A phenylalanine on a loop, beside a stretch of helices, marks our site on 4a-hydroxytetrahydrobiopterin dehydratase from Pseudoteredinibacter isoporae. Every structure and outcome here is computed, and none is measured.

Our target: MSDRQMPAHDAFLFPAETLPLPVLKPYQSDEQAIAPDLVESQLLERGLSATGWQLLATAGEPLEIVRSYAFDRYLAGVSFVHCVAAAAEAVDHHPEIKLAYRRVELRWSTHFVKGIHRNDLDMAKYSDELFNALSHRSTS

Our starting minibinder, 85 residues long: SELERLKRFLNKLVAYAIEDLGRRGISADADLFFAQFLSFYIEARAKGKDAEEASREALRLFADYLREQYPESTERALRRIEAEQ

Structure prediction before any mutation:
């Protein structure tokens, strides 16, 4: 009965129709950051508050949105980072990524506007979709 | 559906390859394999392929990746899948 430890990889949710890459909005020369007092309502409206995204203000840095993701295994976090990096490279918009033990922290912001842009919200949503796709595999 | 067939094939390929690698004393991680597949899928979608086309391309690239990294275990896994057809 060694097969009882076979991973439940049949549970891998193939995210084909739920994981299109965002079409990121090109910047206009007068592009502005989302007004800071509107960011939290935008996070709520997009369901990002519900998954744990928050506004982050760090002295000397532009405003960011941040979420921490927990994993039951270190290599599950590495796998998530790999997919986030692939997506970021594909759309040419990159987050700050921190992997520490079994947690990954993502921070999105847009340097061009020195703050938070719709593109950051779109990539935060996509990051959550990547996490969901990977987390529906076996956890044992 | 076509996507469901591709999903079943991917899951079997990963599971059987890891099982064979484990018997040979090689530790492999399913999360890392699925992430590699998903990165190929993401790249294909970035090239403008639709979900079905991207899934087929990603699966082909992933199978090629596994053959290059673990040729014997991958071939055994593929033959096992064929025998179940």
């Amino acid at each position: 009965m060694s097969d009882r430890q076979m991973p439940a990889h049949d549970a891998f949710l193939f995210p084909a129709e739920t994981l299109p890459l965002p079409v990121l909005k090109p910047y206009q020369s007068d592009e502005q950051a989302i007004a800071p007092d509107l960011v939290e309502s935008q996070l709520l409206e997009r369901g990002l508050s519900a998954t744990g995204w928050q506004l982050l203000a760090t002295a000397g840095e532009p405003l960011e949105i941040v979420r921490s993701y927990a994993f039951d295994r270190y290599l599950a976090g590495v796998s998530f980072v790999h997919c986030v990096a692939a997506a970021a490279e594909a759309v040419d918009h990159h987050p700050e990524i921190k992997l520490a033990y079994r947690r990954v922290e993502l921070r999105w912001s847009t340097h061009f506007v020195k703050g938070i842009h719709r593109n950051d919200l779109d990539m935060a949503k996509y990051s959550d979709e990547l996490f969901n796709a990977l987390s529906h595999r076996s956890t044992s | 559906s076509e996507l469901e067939r591709l999903k079943r094939f991917l899951n079997k390929l990963v599971a059987y390859a890891i099982e064979d690698l484990g018997r040979r004393g090689i530790s492999a991680d399913a999360d890392l394999f699925f992430a590699q597949f998903l990165s190929f899928y993401i790249e294909a979608r970035a090239k403008g392929k639709d979900a079905e086309e991207a899934s087929r391309e990603a699966l082909r690239l992933f199978a090629d990746y596994l053959r290059e990294q673990y040729p014997e275990s991958t071939e055994r896994a593929l033959r096992r899948i064929e025998a179940e057809q």

The binder meets the site mainly through its second helix. Each step swaps binder residues in the best design so far.

## Step 1: Positions 42 and 45

Valine in place of Ile42, with isoleucine in place of Arg45, is predicted to weaken binding. On helix 2, Ile42 lies against the target's Leu21, Ala86 and Ala87, and Arg45 against its Pro20. The variant cannot be placed reliably; perhaps the shorter side chains leave this nonpolar patch uncovered.

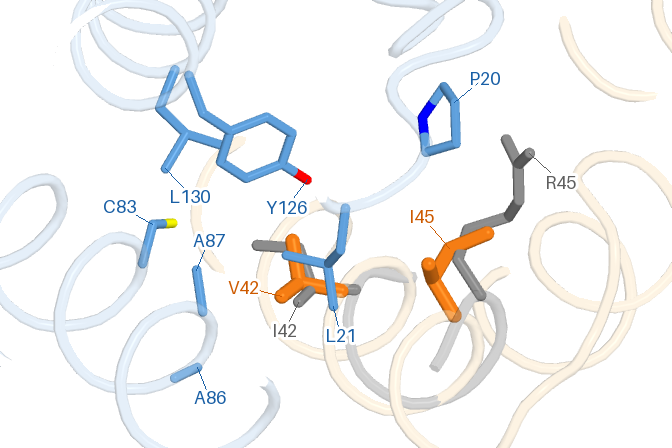
Valine and isoleucine (orange) in place of Ile42 and Arg45 (gray), with target residues including Pro20, Leu21 and Ala86 (blue). The close-ups each come from a single predicted structure, whose polar contacts are dashed; a bond that most other predictions lack is treated as absent in the text.

## Step 2: Positions 35 and 51

Proline in place of Ala35 and glycine in place of Ala51 come out behind in the prediction. The alanines touch target Ser79 and Ala16, respectively. No dependable pose emerges, and either swap could unsettle its helix.

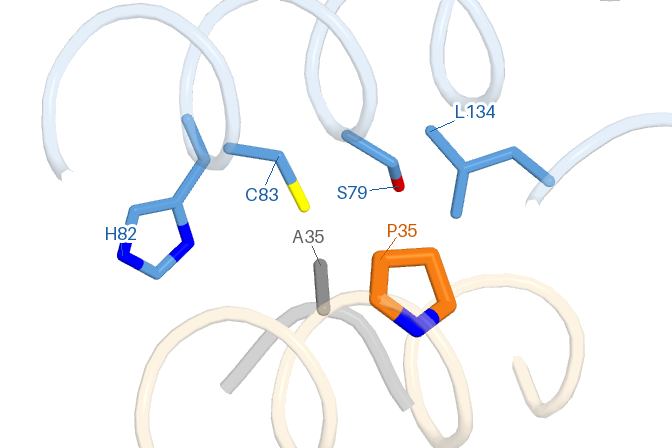
Proline in place of Ala35, with target Ser79, His82 and Cys83.

## Step 3: Positions 15 and 34

With arginine in place of Ala15 and tyrosine in place of Phe34, predicted binding is essentially unchanged. The arginine finds no lasting partner, while tyrosine keeps the ring's contacts with target Phe12 and Arg137 and adds His9. We keep neither.

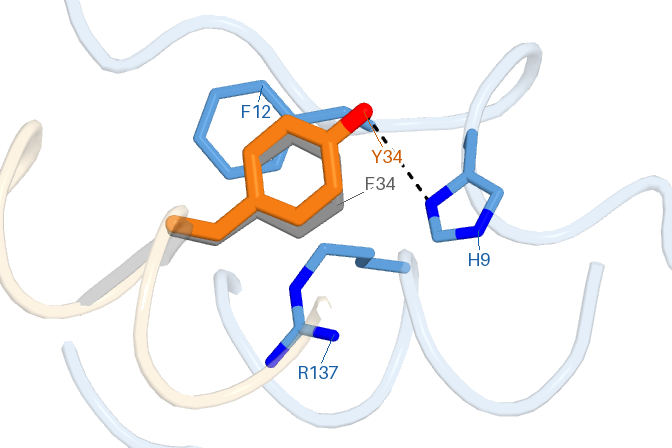
Tyrosine in place of Phe34, with target His9, Phe12 and Arg137.

## Step 4: Positions 45 and 55

Tryptophan in place of Arg45, plus alanine in place of Ser55, is expected to reduce affinity. The originals meet target Pro20 and our loop phenylalanine, Phe14, respectively. Without a trustworthy pose, we cannot tell whether the added bulk or the lost hydroxyl matters.

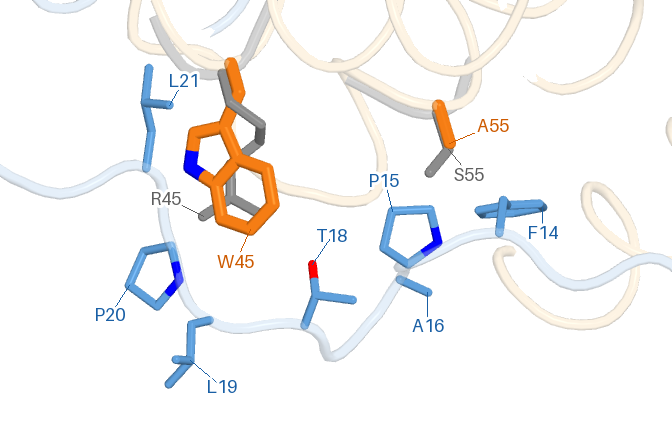
Tryptophan and alanine in place of Arg45 and Ser55, with target Phe14 and Pro20.

## Step 5: Positions 19 and 34

Phenylalanine in place of Glu19 and glutamate in place of Phe34 come out about level in the prediction. Position 19 has no stable contact either way. Glutamate still touches target Phe12, trades Arg137 for Leu134 and hydrogen-bonds to Ser135, possibly offsetting the lost ring. Neither swap stays.

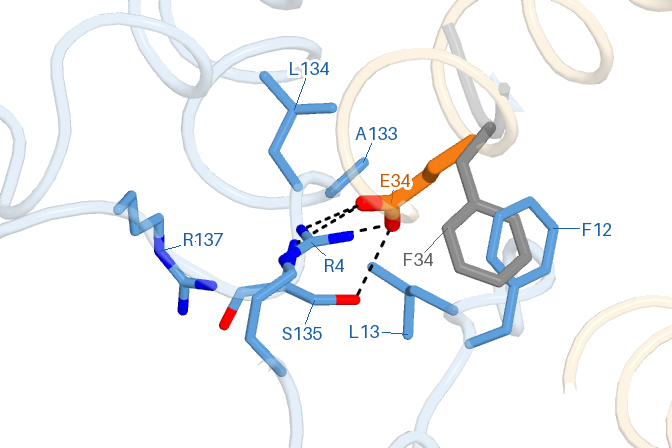
Glutamate in place of Phe34, with target Phe12, Leu134 and Ser135.

## Step 6: Position 30

Valine in place of Ala30 leaves predicted binding about the same. Alanine only grazes target Arg137, and valine holds nothing steadily. Hydrogen bonds appear elsewhere, to target Phe12 and His82, without evident benefit, so the starting design stands.

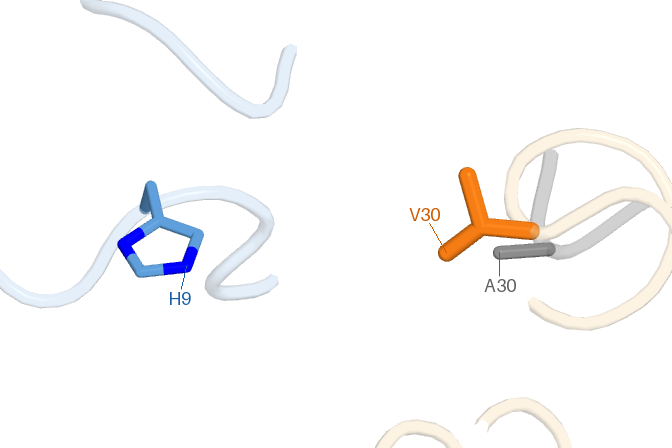
Valine in place of Ala30, with target His9.

## Step 7: Positions 31 and 45

Leucine in place of Asp31 and glutamine in place of Arg45 are predicted to strengthen binding, and both carry forward. Leucine gives up salt bridges to target Arg73 and Arg137 and nestles against Ala76, Ser79 and Leu134. Where arginine leaned on target Pro20, glutamine hydrogen-bonds to the backbone of Leu19 and Leu21. An amide suits exposed loop backbone, though we cannot divide the credit.

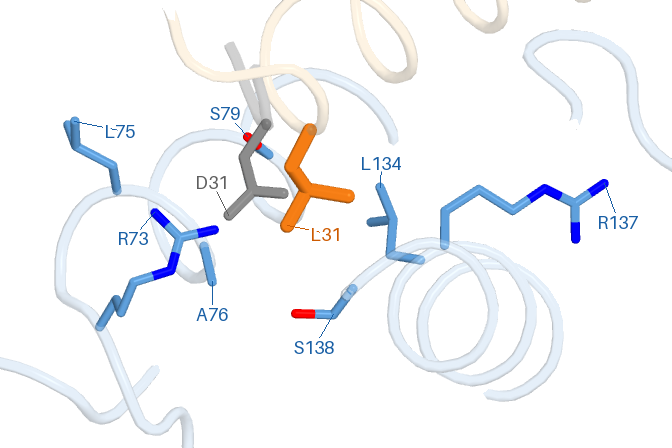
Leucine in place of Asp31, with target Arg73, Ala76, Leu134 and Arg137.

## Step 8: Positions 41 and 55

Glutamate in place of Tyr41, with glycine in place of Ser55, comes out far behind in the prediction. Both originals rest against target Phe14. Now the binder shifts, and both positions lose that ring. Glutamate's new hydrogen bond to target Thr18 seems poor compensation.

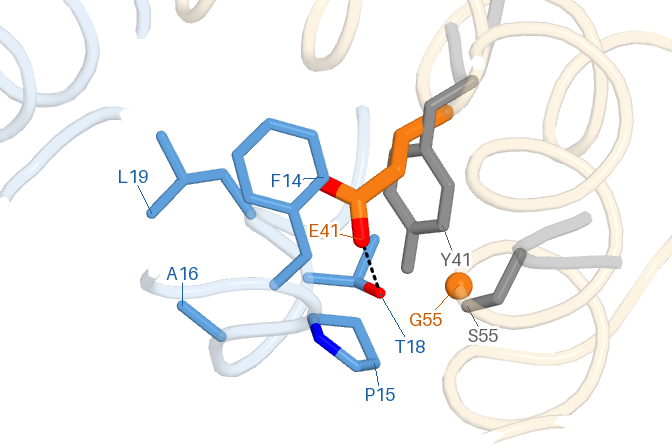
Glutamate and glycine in place of Tyr41 and Ser55, with target Phe14 and Thr18.

## Step 9: Positions 38 and 55

With isoleucine in place of Leu38 and alanine in place of Ser55, predicted binding is sharply reduced. Leu38 sits against target Leu19 and Cys83, where branching nearer the backbone might fit badly. But the new pose is uncertain, and the alanine, shared with step 4, could be responsible.

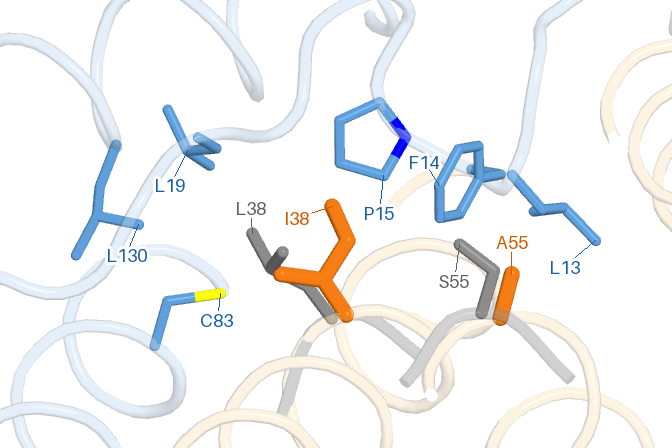
Isoleucine and alanine in place of Leu38 and Ser55, overlaid on the earlier pose, with target Phe14, Leu19 and Cys83.

## Step 10: Position 51

Isoleucine in place of Ala51 is expected to reduce affinity greatly. This helix 3 alanine merely brushes target Thr18, and the variant has no reliable pose, so contacts explain little. There may be no room for more bulk.

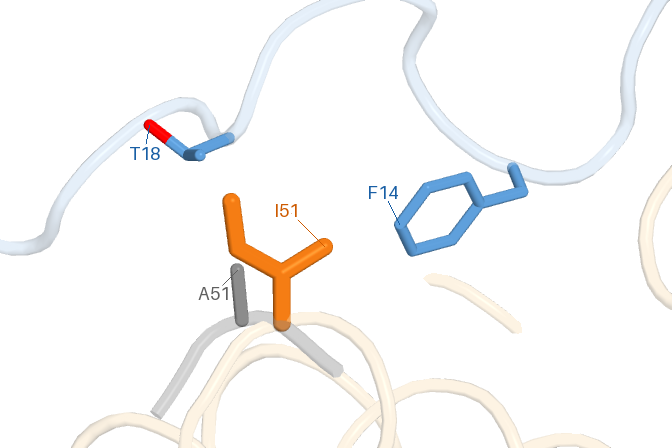
Isoleucine in place of Ala51, overlaid on the earlier pose, with target Phe14 and Thr18.

## Step 11: Position 37

Histidine in place of Phe37 is predicted to weaken binding severely. Phenylalanine presses against target Leu13 and Phe14, whereas histidine yields no convincing complex. A smaller, more polar ring probably suits these greasy neighbours poorly.

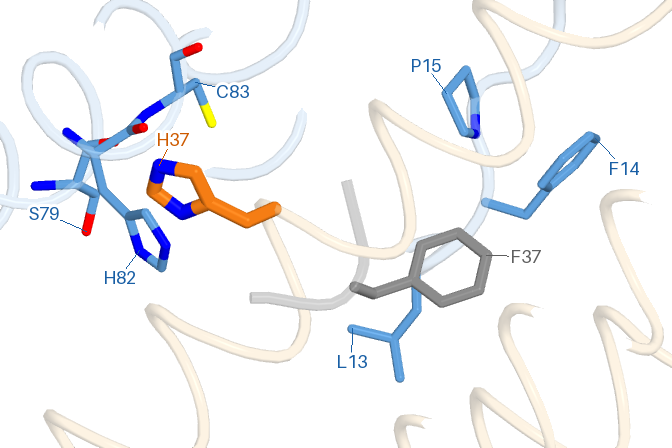
Histidine in place of Phe37, overlaid on the earlier pose, with target Leu13 and Phe14.

## Step 12: Positions 45 and 55

Isoleucine in place of Gln45 and methionine in place of Ser55 fall far behind in the prediction. With no settled pose, we can only infer why: isoleucine cannot make glutamine's hydrogen bonds, and methionine may crowd target Phe14.

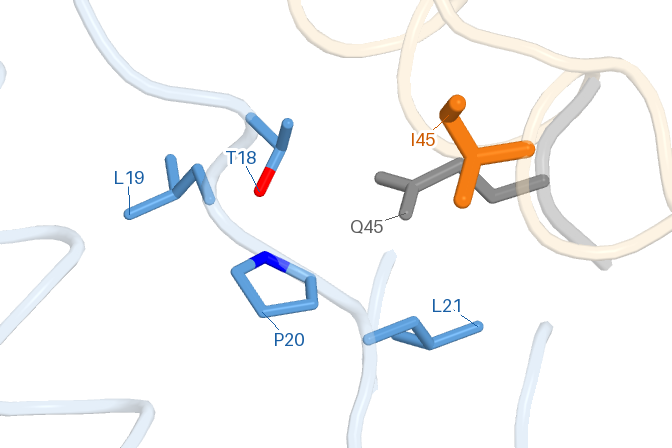
Isoleucine in place of Gln45, overlaid on the earlier pose, with target Leu19 and Leu21.

## Step 13: Position 45

Serine in place of Gln45 reduces predicted binding. The hydrogen bonds to the backbone of target Leu19 and Leu21 vanish, leaving a faint touch on Leu21. This lone swap suggests that the position needs reach as well as polarity.

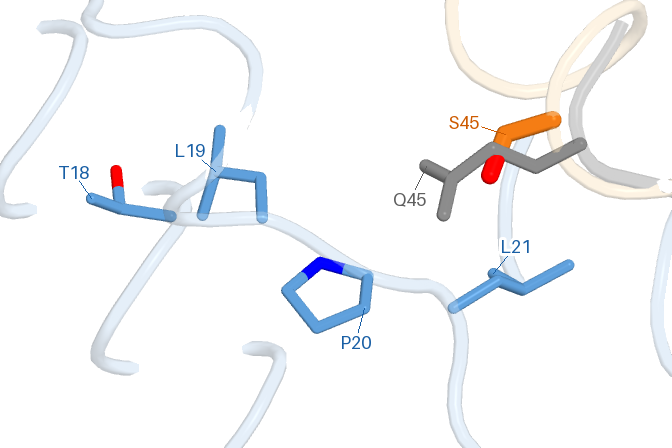
Serine in place of Gln45, with target Leu19 and Leu21.

## Step 14: Positions 15 and 30

Proline in place of Ala15, with glutamate in place of Ala30, is expected to cut affinity steeply. Neither alanine has much target contact, so lost contacts hardly explain it. The variant's placement is unresolved; proline may disrupt helix 1.

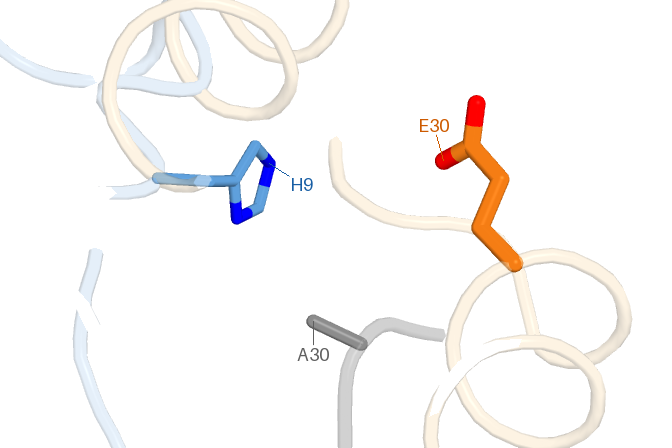
Glutamate in place of Ala30, overlaid on the earlier pose, with target His9.

## Step 15: Positions 32 and 46

With aspartate in place of Leu32 and glutamate in place of Ala46, predicted binding is greatly reduced. The originals touch target Ser79 and Ala90, respectively. No clear pose results, perhaps because burying charge against uncharged residues is costly.

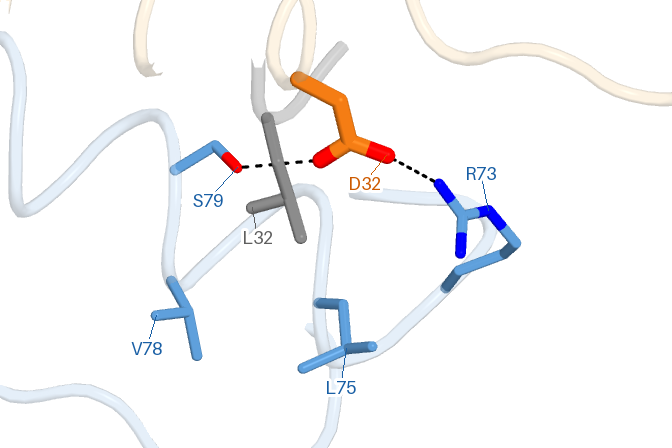
Aspartate in place of Leu32, with target Leu75, Val78 and Ser79.

## Step 16: Position 35

Glycine in place of Ala35 comes out ahead in the prediction, and we keep it. Alanine leans on target Ser79, while glycine skims Ser79, His82, Cys83 and Leu134. Binder Leu38 also gains target Leu130, though some other contacts lapse. Losing the methyl may let the helices settle closer.

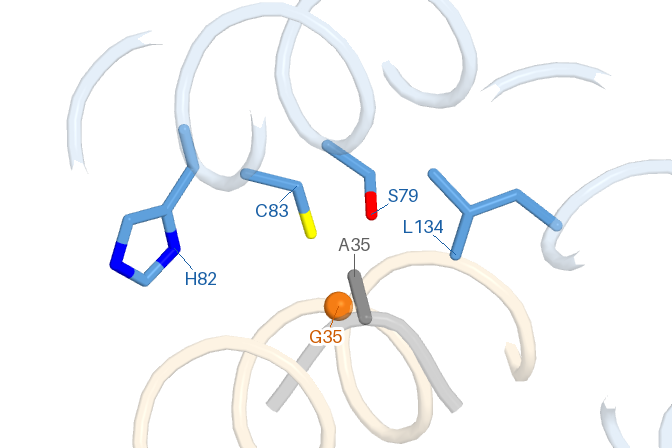
Glycine in place of Ala35, with target Ser79, His82, Cys83 and Leu134.

## Step 17: Positions 35 and 42

Asparagine in place of Gly35 and alanine in place of Ile42 are predicted to weaken binding drastically. The pose is unreliable, but asparagine may crowd a tight spot, and alanine probably loses isoleucine's hold on target Ala86 and Ala87.

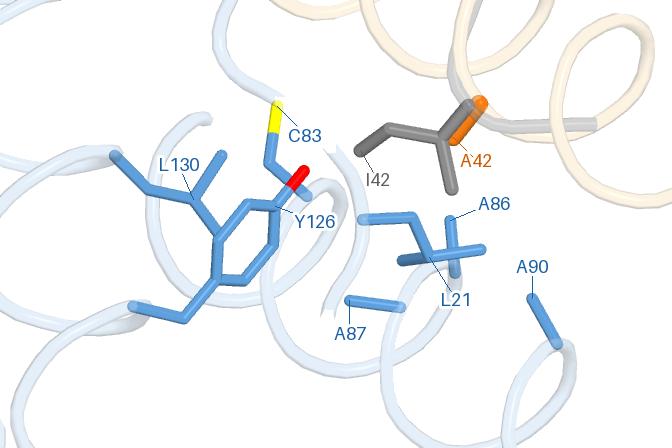
Alanine in place of Ile42, overlaid on the earlier pose, with target Ala86 and Ala87.

## Step 18: Positions 31 and 84

Aspartate in place of Leu31, with aspartate in place of Glu84, is expected to enhance affinity, and both stay. Position 31 loses target Leu134 but regains the salt bridge to Arg73. Position 84, on helix 4, has no lasting contact before or after, although it may contribute indirectly. This return to aspartate hints that glutamine drove step 7.

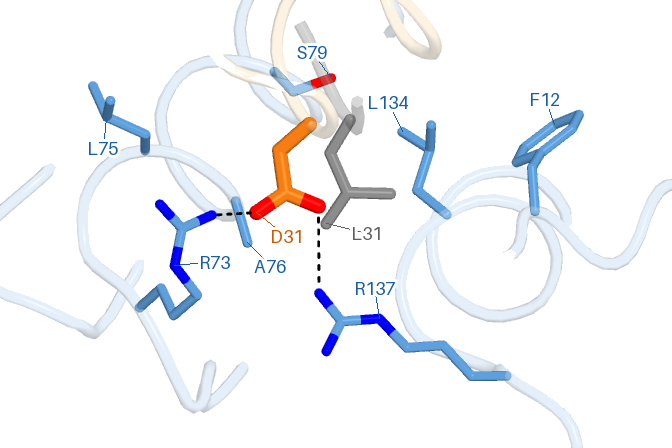
Aspartate in place of Leu31, with target Arg73, Ala76 and Ser79.

## What the predictions favor

That design is our overall best, far ahead of the start in predicted binding, from which it differs by Gly35, Gln45 and Asp84.

Its sequence: SELERLKRFLNKLVAYAIEDLGRRGISADADLFFGQFLSFYIEAQAKGKDAEEASREALRLFADYLREQYPESTERALRRIEADQ

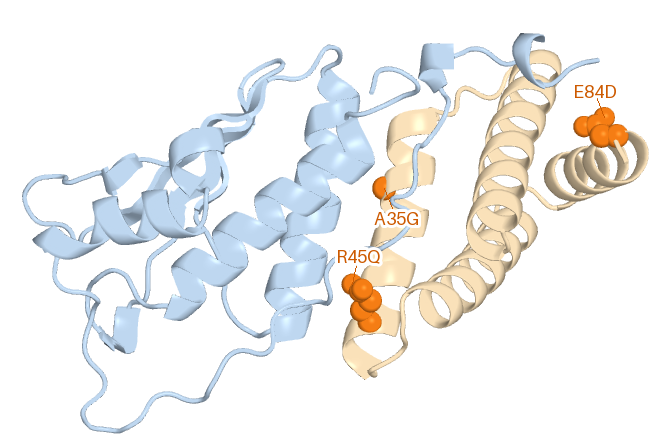
The final complex, target pale blue and binder pale orange, with side chains that differ from the start as orange spheres.

In this confidently modelled interface, helix 2 does most of the work. The predictions favor aromatic rings at binder positions 37 and 41 against target Phe14, and leucine at 38 and isoleucine at 42 over the target's patch of Cys83, Ala86, Ala87 and Leu130. They favor glycine at 35, facing target Ser79, and polar anchors at either end: glutamine at 45 to reach the target's loop backbone and, less certainly, aspartate at 31 beside its Arg73.

Binder position 34 appears tolerant. The predictions disfavor histidine at 37, serine at 45 and isoleucine at 51. On the weaker evidence of paired swaps, they also argue against prolines in helices, acidic side chains at 32, 41 or 46, and replacing Ser55.